# A helical minibinder on the strands of an archaeal thioesterase

The target, an archaeal PaaI family thioesterase: MIGSDLFREHLEIKVDEIRDGYAKMSLEITTKHTNAHGFTHGGVLFALADCAFAEAVNFGKRQAVAIQVSINYLRPTSEGDILTAEATTVSDGKSLTLCSVTIKKEDKDVALFSGLAYKIRPDKKI

The starting binder, 64 residues long: GDDDDDDDERFRRFLKALPKVVAEYAKKTKTWEPNSPNRPPIEERVKIHQEYERKVEEAVKKYD

Here is the predicted structure of the unmutated complex.
């Protein structure tokens, strides 16, 4: 069941695919996602990327917590645009996973997100 | 156990290295002010982002 993430549901972000270390999400921009100028709010783009990041790094029973993220906003988007976020694992170490998320409108990059997560080991409290 | 203590020490060393990678990246974004004549085109900003991510990856591989 996907619906336990009420924030994702509130934003109407759809899950297209989840695999180990990978996730694809999509979002149609409506007026509730836009700022006063009609452009997609930067916080919405962050939430879309973060949702994909979280599913990629928390696949299955694995638990990871984000410790550092960088996002770069490249192109504006607006009402009616359909955005996709694709998260892929760049590096999966002993305790750290680095995941890259690209948000696109069609084939053009809208935002780039790089997320670093710390993996919680089953026999250790953090 | 003992492995947990070693893993904690490696993670702390990573956390000491990470701020340097971030600071180096931040210096490269000084010219990204909207409407600035010095603002790089999107393709260059993509490359700078990718370079930052590669340096984070190098730190992960070195310390993790």
């Amino acid at each position: 069941m996907i619906g336990s993430d009420l924030f994702r549901e509130h934003l109407e972000i759809k899950v297209d695919e989840i695999r180990d270390g990978y996730a694809k999400m999509s979002l149609e921009i409506t007026t509730k996602h836009t700022n006063a100028h009609g452009f997609t709010h930067g916080g919405v783009l962050f939430a879309l990327a973060d949702c994909a990041f979280a599913e990629a790094v928390n696949f299955g029973k694995r638990q990871a917590v984000a410790i550092q993220v960088s996002i770069n906003y490249l192109r504006p988007t607006s009402e009616g645009d359909i955005l996709t976020a694709e998260a892929t694992t760049v590096s999966d170490g002993k305790s750290l996973t680095l995941c890259s998320v690209t948000i696109k409108k069609e084939d053009k990059d809208v935002a780039l997100f790089s997320g670093l997560a710390y993996k919680i080991r089953p026999d250790k409290k953090i | 156990g003992d492995d947990d203590d070693d893993d904690d020490e490696r993670f702390r060393r990573f956390l000491k290295a990470l701020p340097k990678v971030v600071a180096e990246y931040a210096k490269k974004t000084k010219t990204w002010e909207p409407n600035s004549p010095n603002r790089p085109p999107i393709e260059e900003r993509v490359k700078i982002h990718q370079e930052y991510e590669r340096k984070v990856e190098e730190a992960v591989k070195k310390y993790d």

The site was a face of the target's β-strands and the loops beside them. It mixed greasy side chains (L74, V90, L96, L98, L112, L116) with polar ones (Q68, S70, N72, S100, S114), and the binder laid two helices across it. Below, residues numbered up to 64 are the binder's, and all higher numbers are the target's.

Every structure and binding change here was computed from modelled interfaces, not measured. Each design was built on, and compared with, the best one so far, called the template.

## The middle of helix 2

V46E put a charge on a binder valine that rested against the target's L74 and L112. With it, the binder was predicted to bind far worse, and the model could not place it reliably. A carboxylate between two leucines would probably shed its water and find no partner in return.

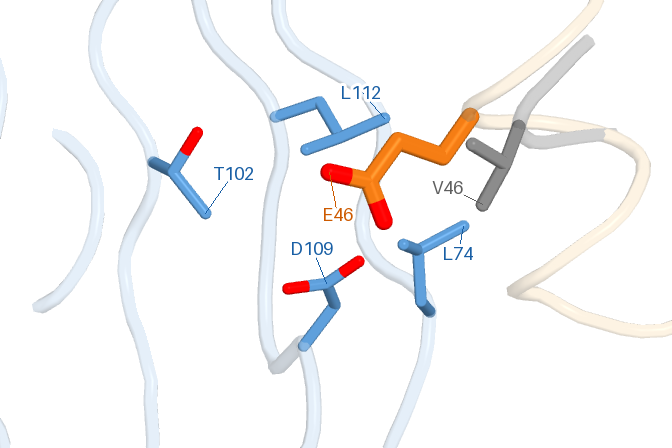
V46E laid onto the earlier design's pose near L74 and L112, with the old side chain gray, the new one orange and target residues blue. The close-ups each come from a single predicted structure, whose polar contacts are dashed; the discussion ignores those that don't recur across predictions.

E53L replaced a glutamate that lay against L98 and hydrogen-bonded to the target's S100 and S114. The predicted binding outlook was negative. Leucine touched V90 and L98 but left both serines, suggesting that extra grease could not repay the lost hydrogen bonds.

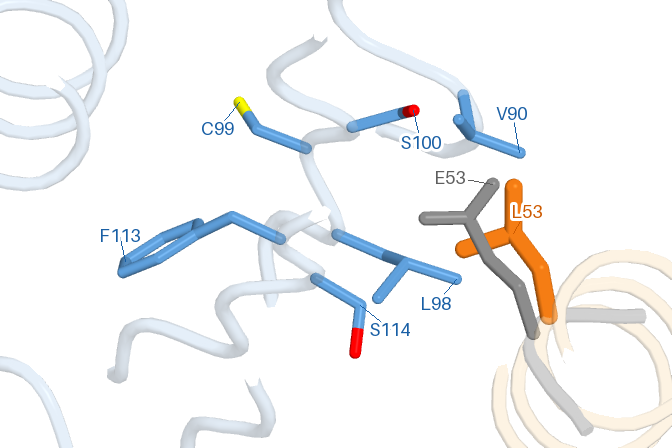
E53L among the target's V90, L98, S100 and S114.

V56W enlarged a valine that touched the target's L98. Predicted binding trailed the template's by a wide margin, with no trustworthy pose. The indole may have been too big to fit between helix and sheet.

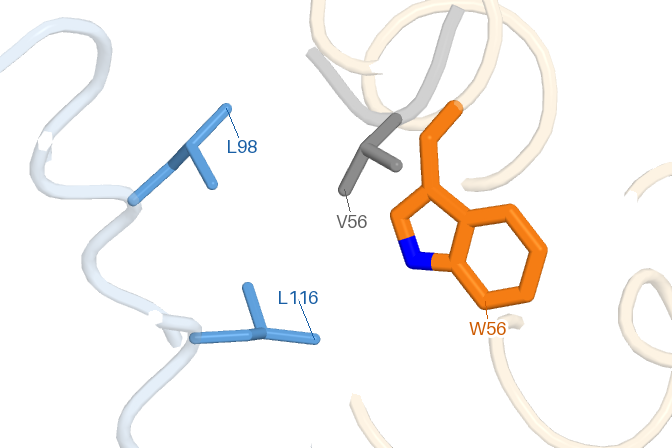
V56W laid onto the earlier design's pose, beside L98 and L116.

## Helix 1 and the serine pair

F11L trimmed a phenylalanine that met the target's I67, L96 and Y118. Incorporating it left predicted affinity about the same, and the template stayed. Leucine kept L96 and Y118 but lost I67, so the full ring seemed dispensable.

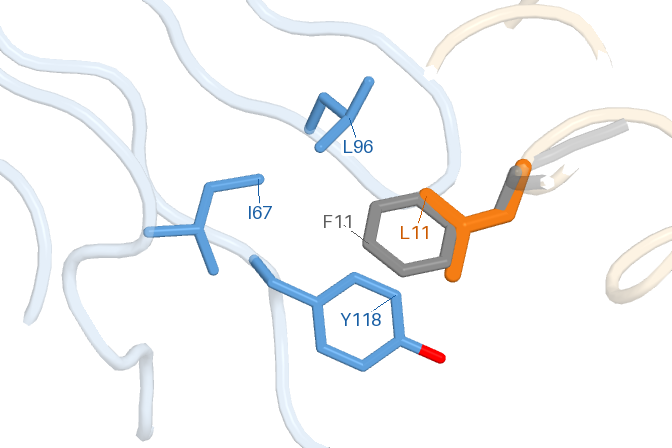
F11L with the target's I67, L96 and Y118.

E53Q swapped the acid that bonded to S100 and S114 for an amide of similar size. The model judged it detrimental to binding and left the pose uncertain. Length and polarity were apparently not enough: a carboxylate, with two charged accepting oxygens, may suit the two hydroxyls better.

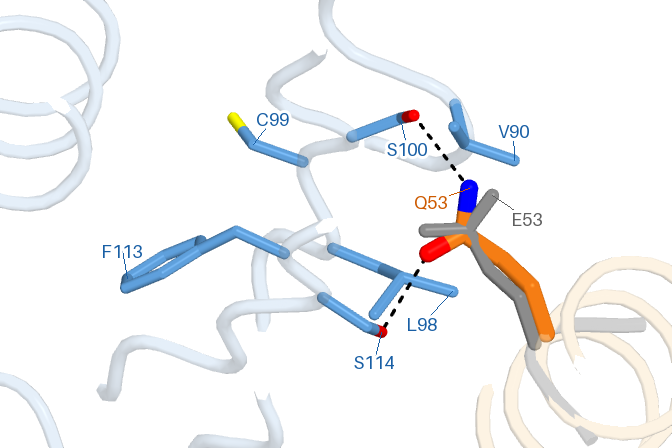
E53Q near the target's L98, S100 and S114.

L18K changed a leucine that leaned on the target's Q68. This variant was expected to fall far short of the template, and no dependable pose emerged. Although Q68 is polar, lysine may have brought a charge into a sheltered spot or unsettled the packing between the binder's helices.

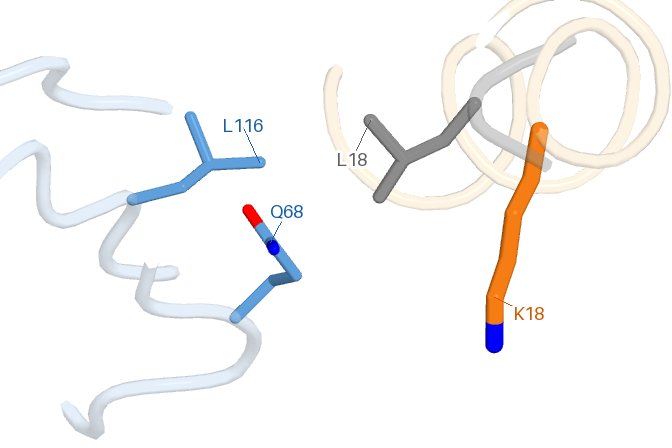
L18K laid onto the earlier design's pose, near Q68 and L116.

P19A replaced a proline in helix 1 that had no lasting contact with the target. With alanine there, the binder was predicted to bind better. Alanine made no steady contact either. Elsewhere, the binder's Y63 reached L96, F11 left I67 and L96, and R10 moved away from the like-charged K94. Proline interrupts a helix's backbone hydrogen bonding, so a more regular helix is a plausible cause. P19A joined the template.

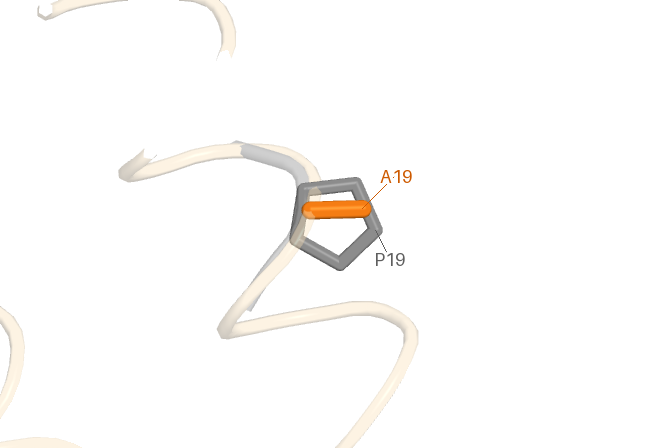
P19A, with no target residue close enough to be drawn.

## Around N72 and Q68

R45A shortened an arginine that only grazed the target's Y73 and L74. The computed outlook for binding was neutral. Alanine still brushed L74, and the long side chain had apparently been adding little. The template kept its arginine.

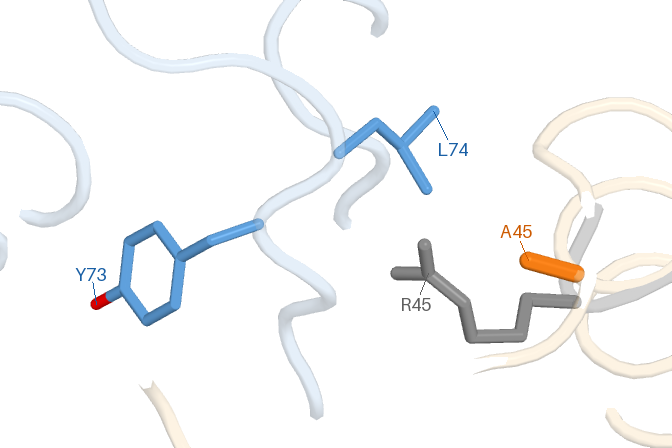
R45A beside the target's Y73 and L74.

H49Q altered a histidine that hydrogen-bonded to the target's N72 and sat against L112 and F113. Predicted binding fell behind the template's. Glutamine held only L112, although the binder's E53 and E57 picked up contacts with L98 and S91. The flat, polar ring probably mattered because it could bond and pack at once.

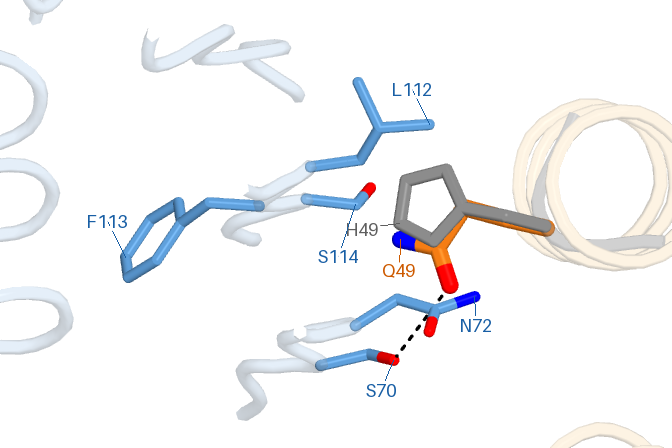
H49Q among the target's N72, L112 and F113.

V56Y put a phenol in place of the valine against L98. Incorporating it sharply reduced predicted affinity. Tyrosine itself touched Q68, L98 and L116 and hydrogen-bonded to Q68, but three other contacts vanished: the binder's L18 with Q68, H49 with F113, and E53's packing against S100. As with tryptophan, bulk seemed to be the trouble, pushing neighbours out of position.

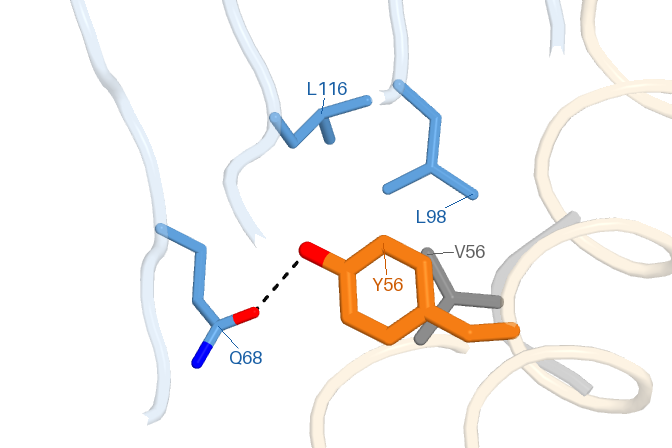
V56Y with the target's Q68, L98 and L116.

V22K+H49N changed a valine that just skimmed Q68, along with the histidine at N72, L112 and F113. The computed verdict was detrimental. Lysine gained a hydrogen bond to Q68, while asparagine kept N72 and L112 but lost F113. Neither mutation can be blamed alone, though losing F113 echoed H49Q.

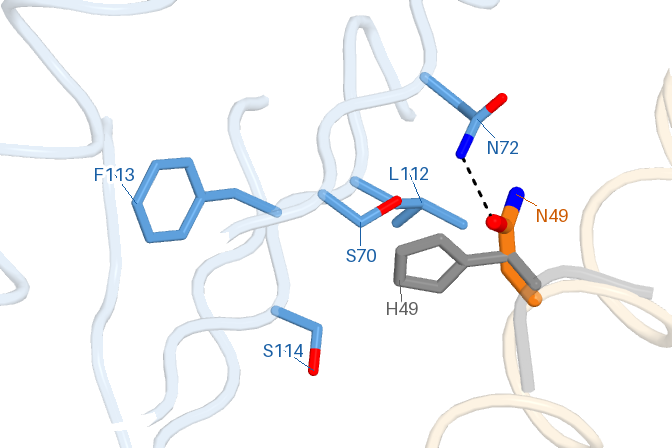
H49N, one mutation of the pair, near N72, L112 and F113.

Y25R+V56L replaced a tyrosine hydrogen-bonded to N72 and modestly enlarged the valine on L98. The design was expected to roughly equal the template, and neither mutation was kept. Arginine held N72, lay along S70 and bonded to the backbone of I71, while leucine stayed on L98. Position 56 seemed to tolerate an aliphatic side chain of this size, though opposing effects could have cancelled.

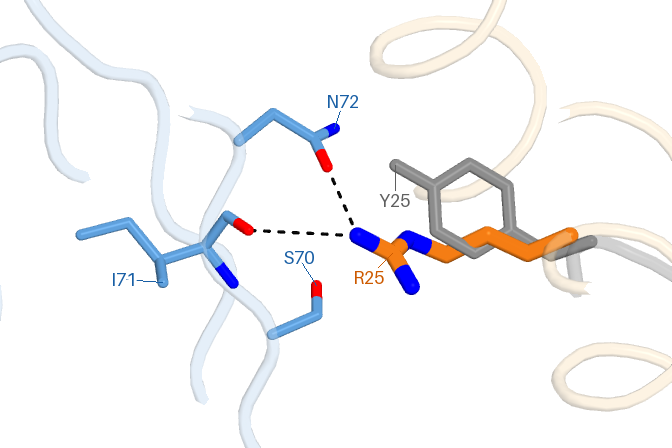
Y25R, one mutation of the pair, with S70, I71 and N72.

## The V90 patch and the binder's loop

E57D shortened a glutamate that lay against the target's V90. With this change, the binder was predicted to bind equally well, so the template stood. Aspartate touched V90 and L98 and hydrogen-bonded to S91. That bond may only have offset the cost of holding a charge near greasy residues.

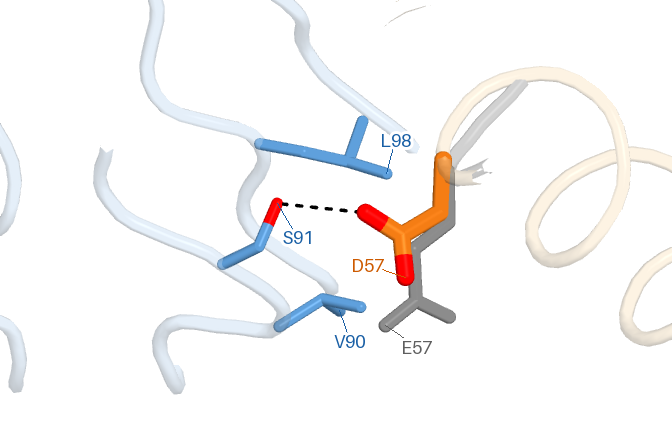
E57D among the target's V90, S91 and L98.

W32F reduced a tryptophan in the binder's loop that rested on N72. The predicted binding outlook was positive. Phenylalanine kept that contact, and two hydrogen bonds appeared elsewhere, from the binder's R45 to the Y73 backbone and from Y52 to S70. The smaller ring may have let the binder settle more comfortably. W32F was carried forward.

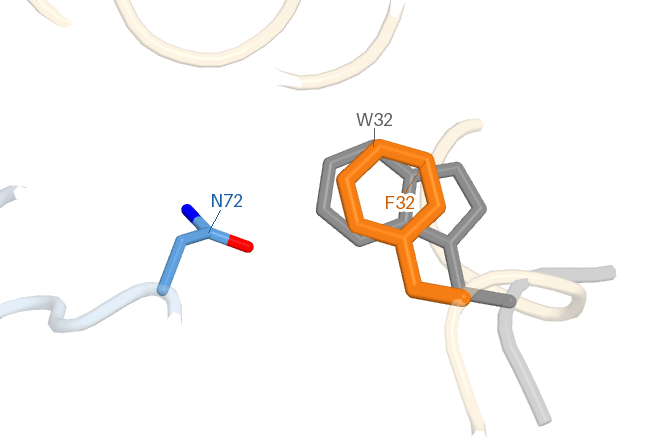
W32F beside the target's N72.

## Helix 2 across L98

E53L+V60I replaced the glutamate bonded to S100 and S114, and a valine touching L96 and L116. Modelled binding trailed the template's. Isoleucine added L98, but leucine, now against L98 and S114, could bond to neither serine. The binder's V46 also left L74, and Y52 traded S70 for Q68. Since E53L had been unfavorable alone, it was the likelier cause.

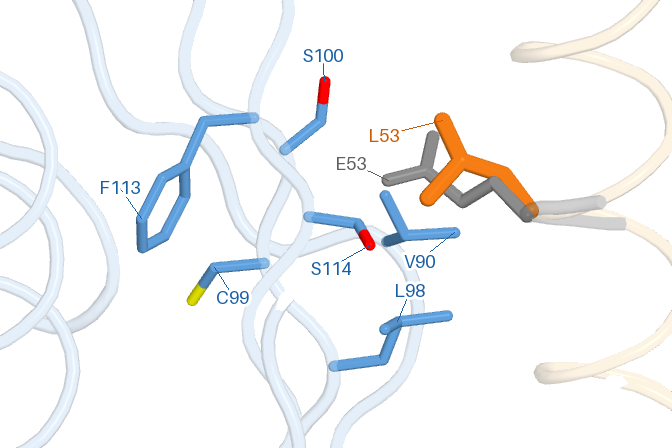
E53L, one mutation of the pair, near L98, S100 and S114.

Y25R+E57L changed the tyrosine bonded to N72 and the glutamate that by now touched both V90 and L98. Incorporating the pair boosted predicted affinity. Arginine again engaged S70, N72 and the I71 backbone, and leucine covered V90 and L98. The binder's D7 gained a salt bridge to K94, while a few contacts lapsed, including Y52's bond to S70. Leucine plausibly suited that greasy patch better than an acid, but neither mutation was tried alone, so the credit belongs to the pair. Both entered the template.

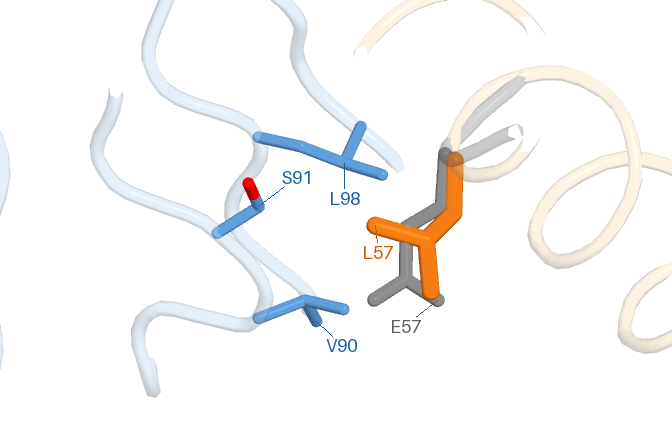
E57L, one mutation of the pair, with V90, S91 and L98.

E53D kept the charge of the glutamate bonded to S100 and S114 but removed one methylene. The model judged it strongly detrimental to binding. Aspartate only brushed S114 and made neither hydrogen bond. The shorter arm probably left its charge in the interface without partners.

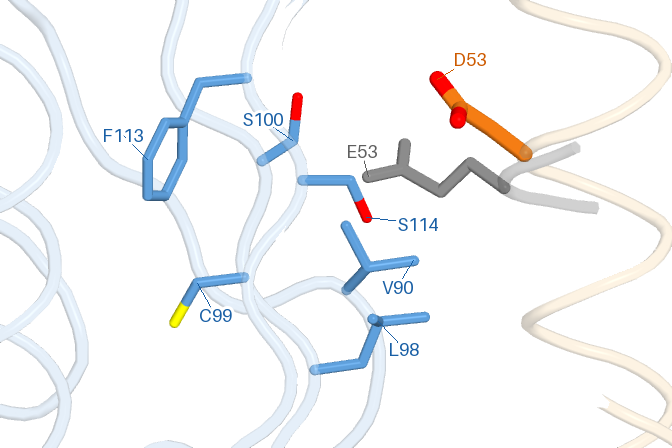
E53D near the target's L98, S100 and S114.

## The whole interface

The best design carried P19A+Y25R+W32F+E57L. It was predicted to bind far better than the starting binder, and its modelled interface was a confident one.

Its sequence: GDDDDDDDERFRRFLKALAKVVAERAKKTKTFEPNSPNRPPIEERVKIHQEYERKVLEAVKKYD

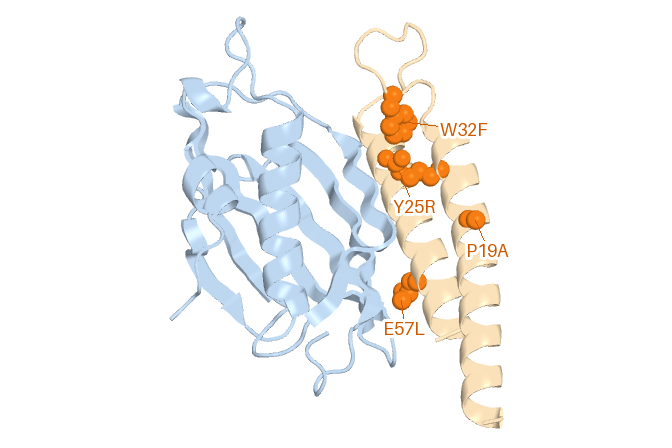
The final complex, with the target pale blue, the binder pale orange and the side chains that differ from the start as orange spheres.

The predictions favor a precise polar centre. At binder position 53, glutamate bridged the target's S100 and S114, and leucine, glutamine and aspartate all fared worse. At 49, histidine bonded to N72 while covering L112 and F113, which neither amide fully managed.

Around that centre, they favor hydrophobic side chains of moderate size: leucine at 18 against Q68, valine at 46 between L74 and L112, and valine or perhaps leucine at 56 over L98. Leucine at 57, on V90 and L98, was favored together with arginine at 25, along S70 to N72. Phenylalanine was preferred to tryptophan at 32, and alanine to proline at 19, away from the target. Positions 11 and 45 each tolerated a smaller residue.

The predictions argue against glutamate at 46, lysine at 18, large aromatic rings at 56, and giving up the serine hydrogen bonds at 53. Extra contacts at a mutated residue were no guarantee of better predicted binding, especially when its neighbours lost theirs.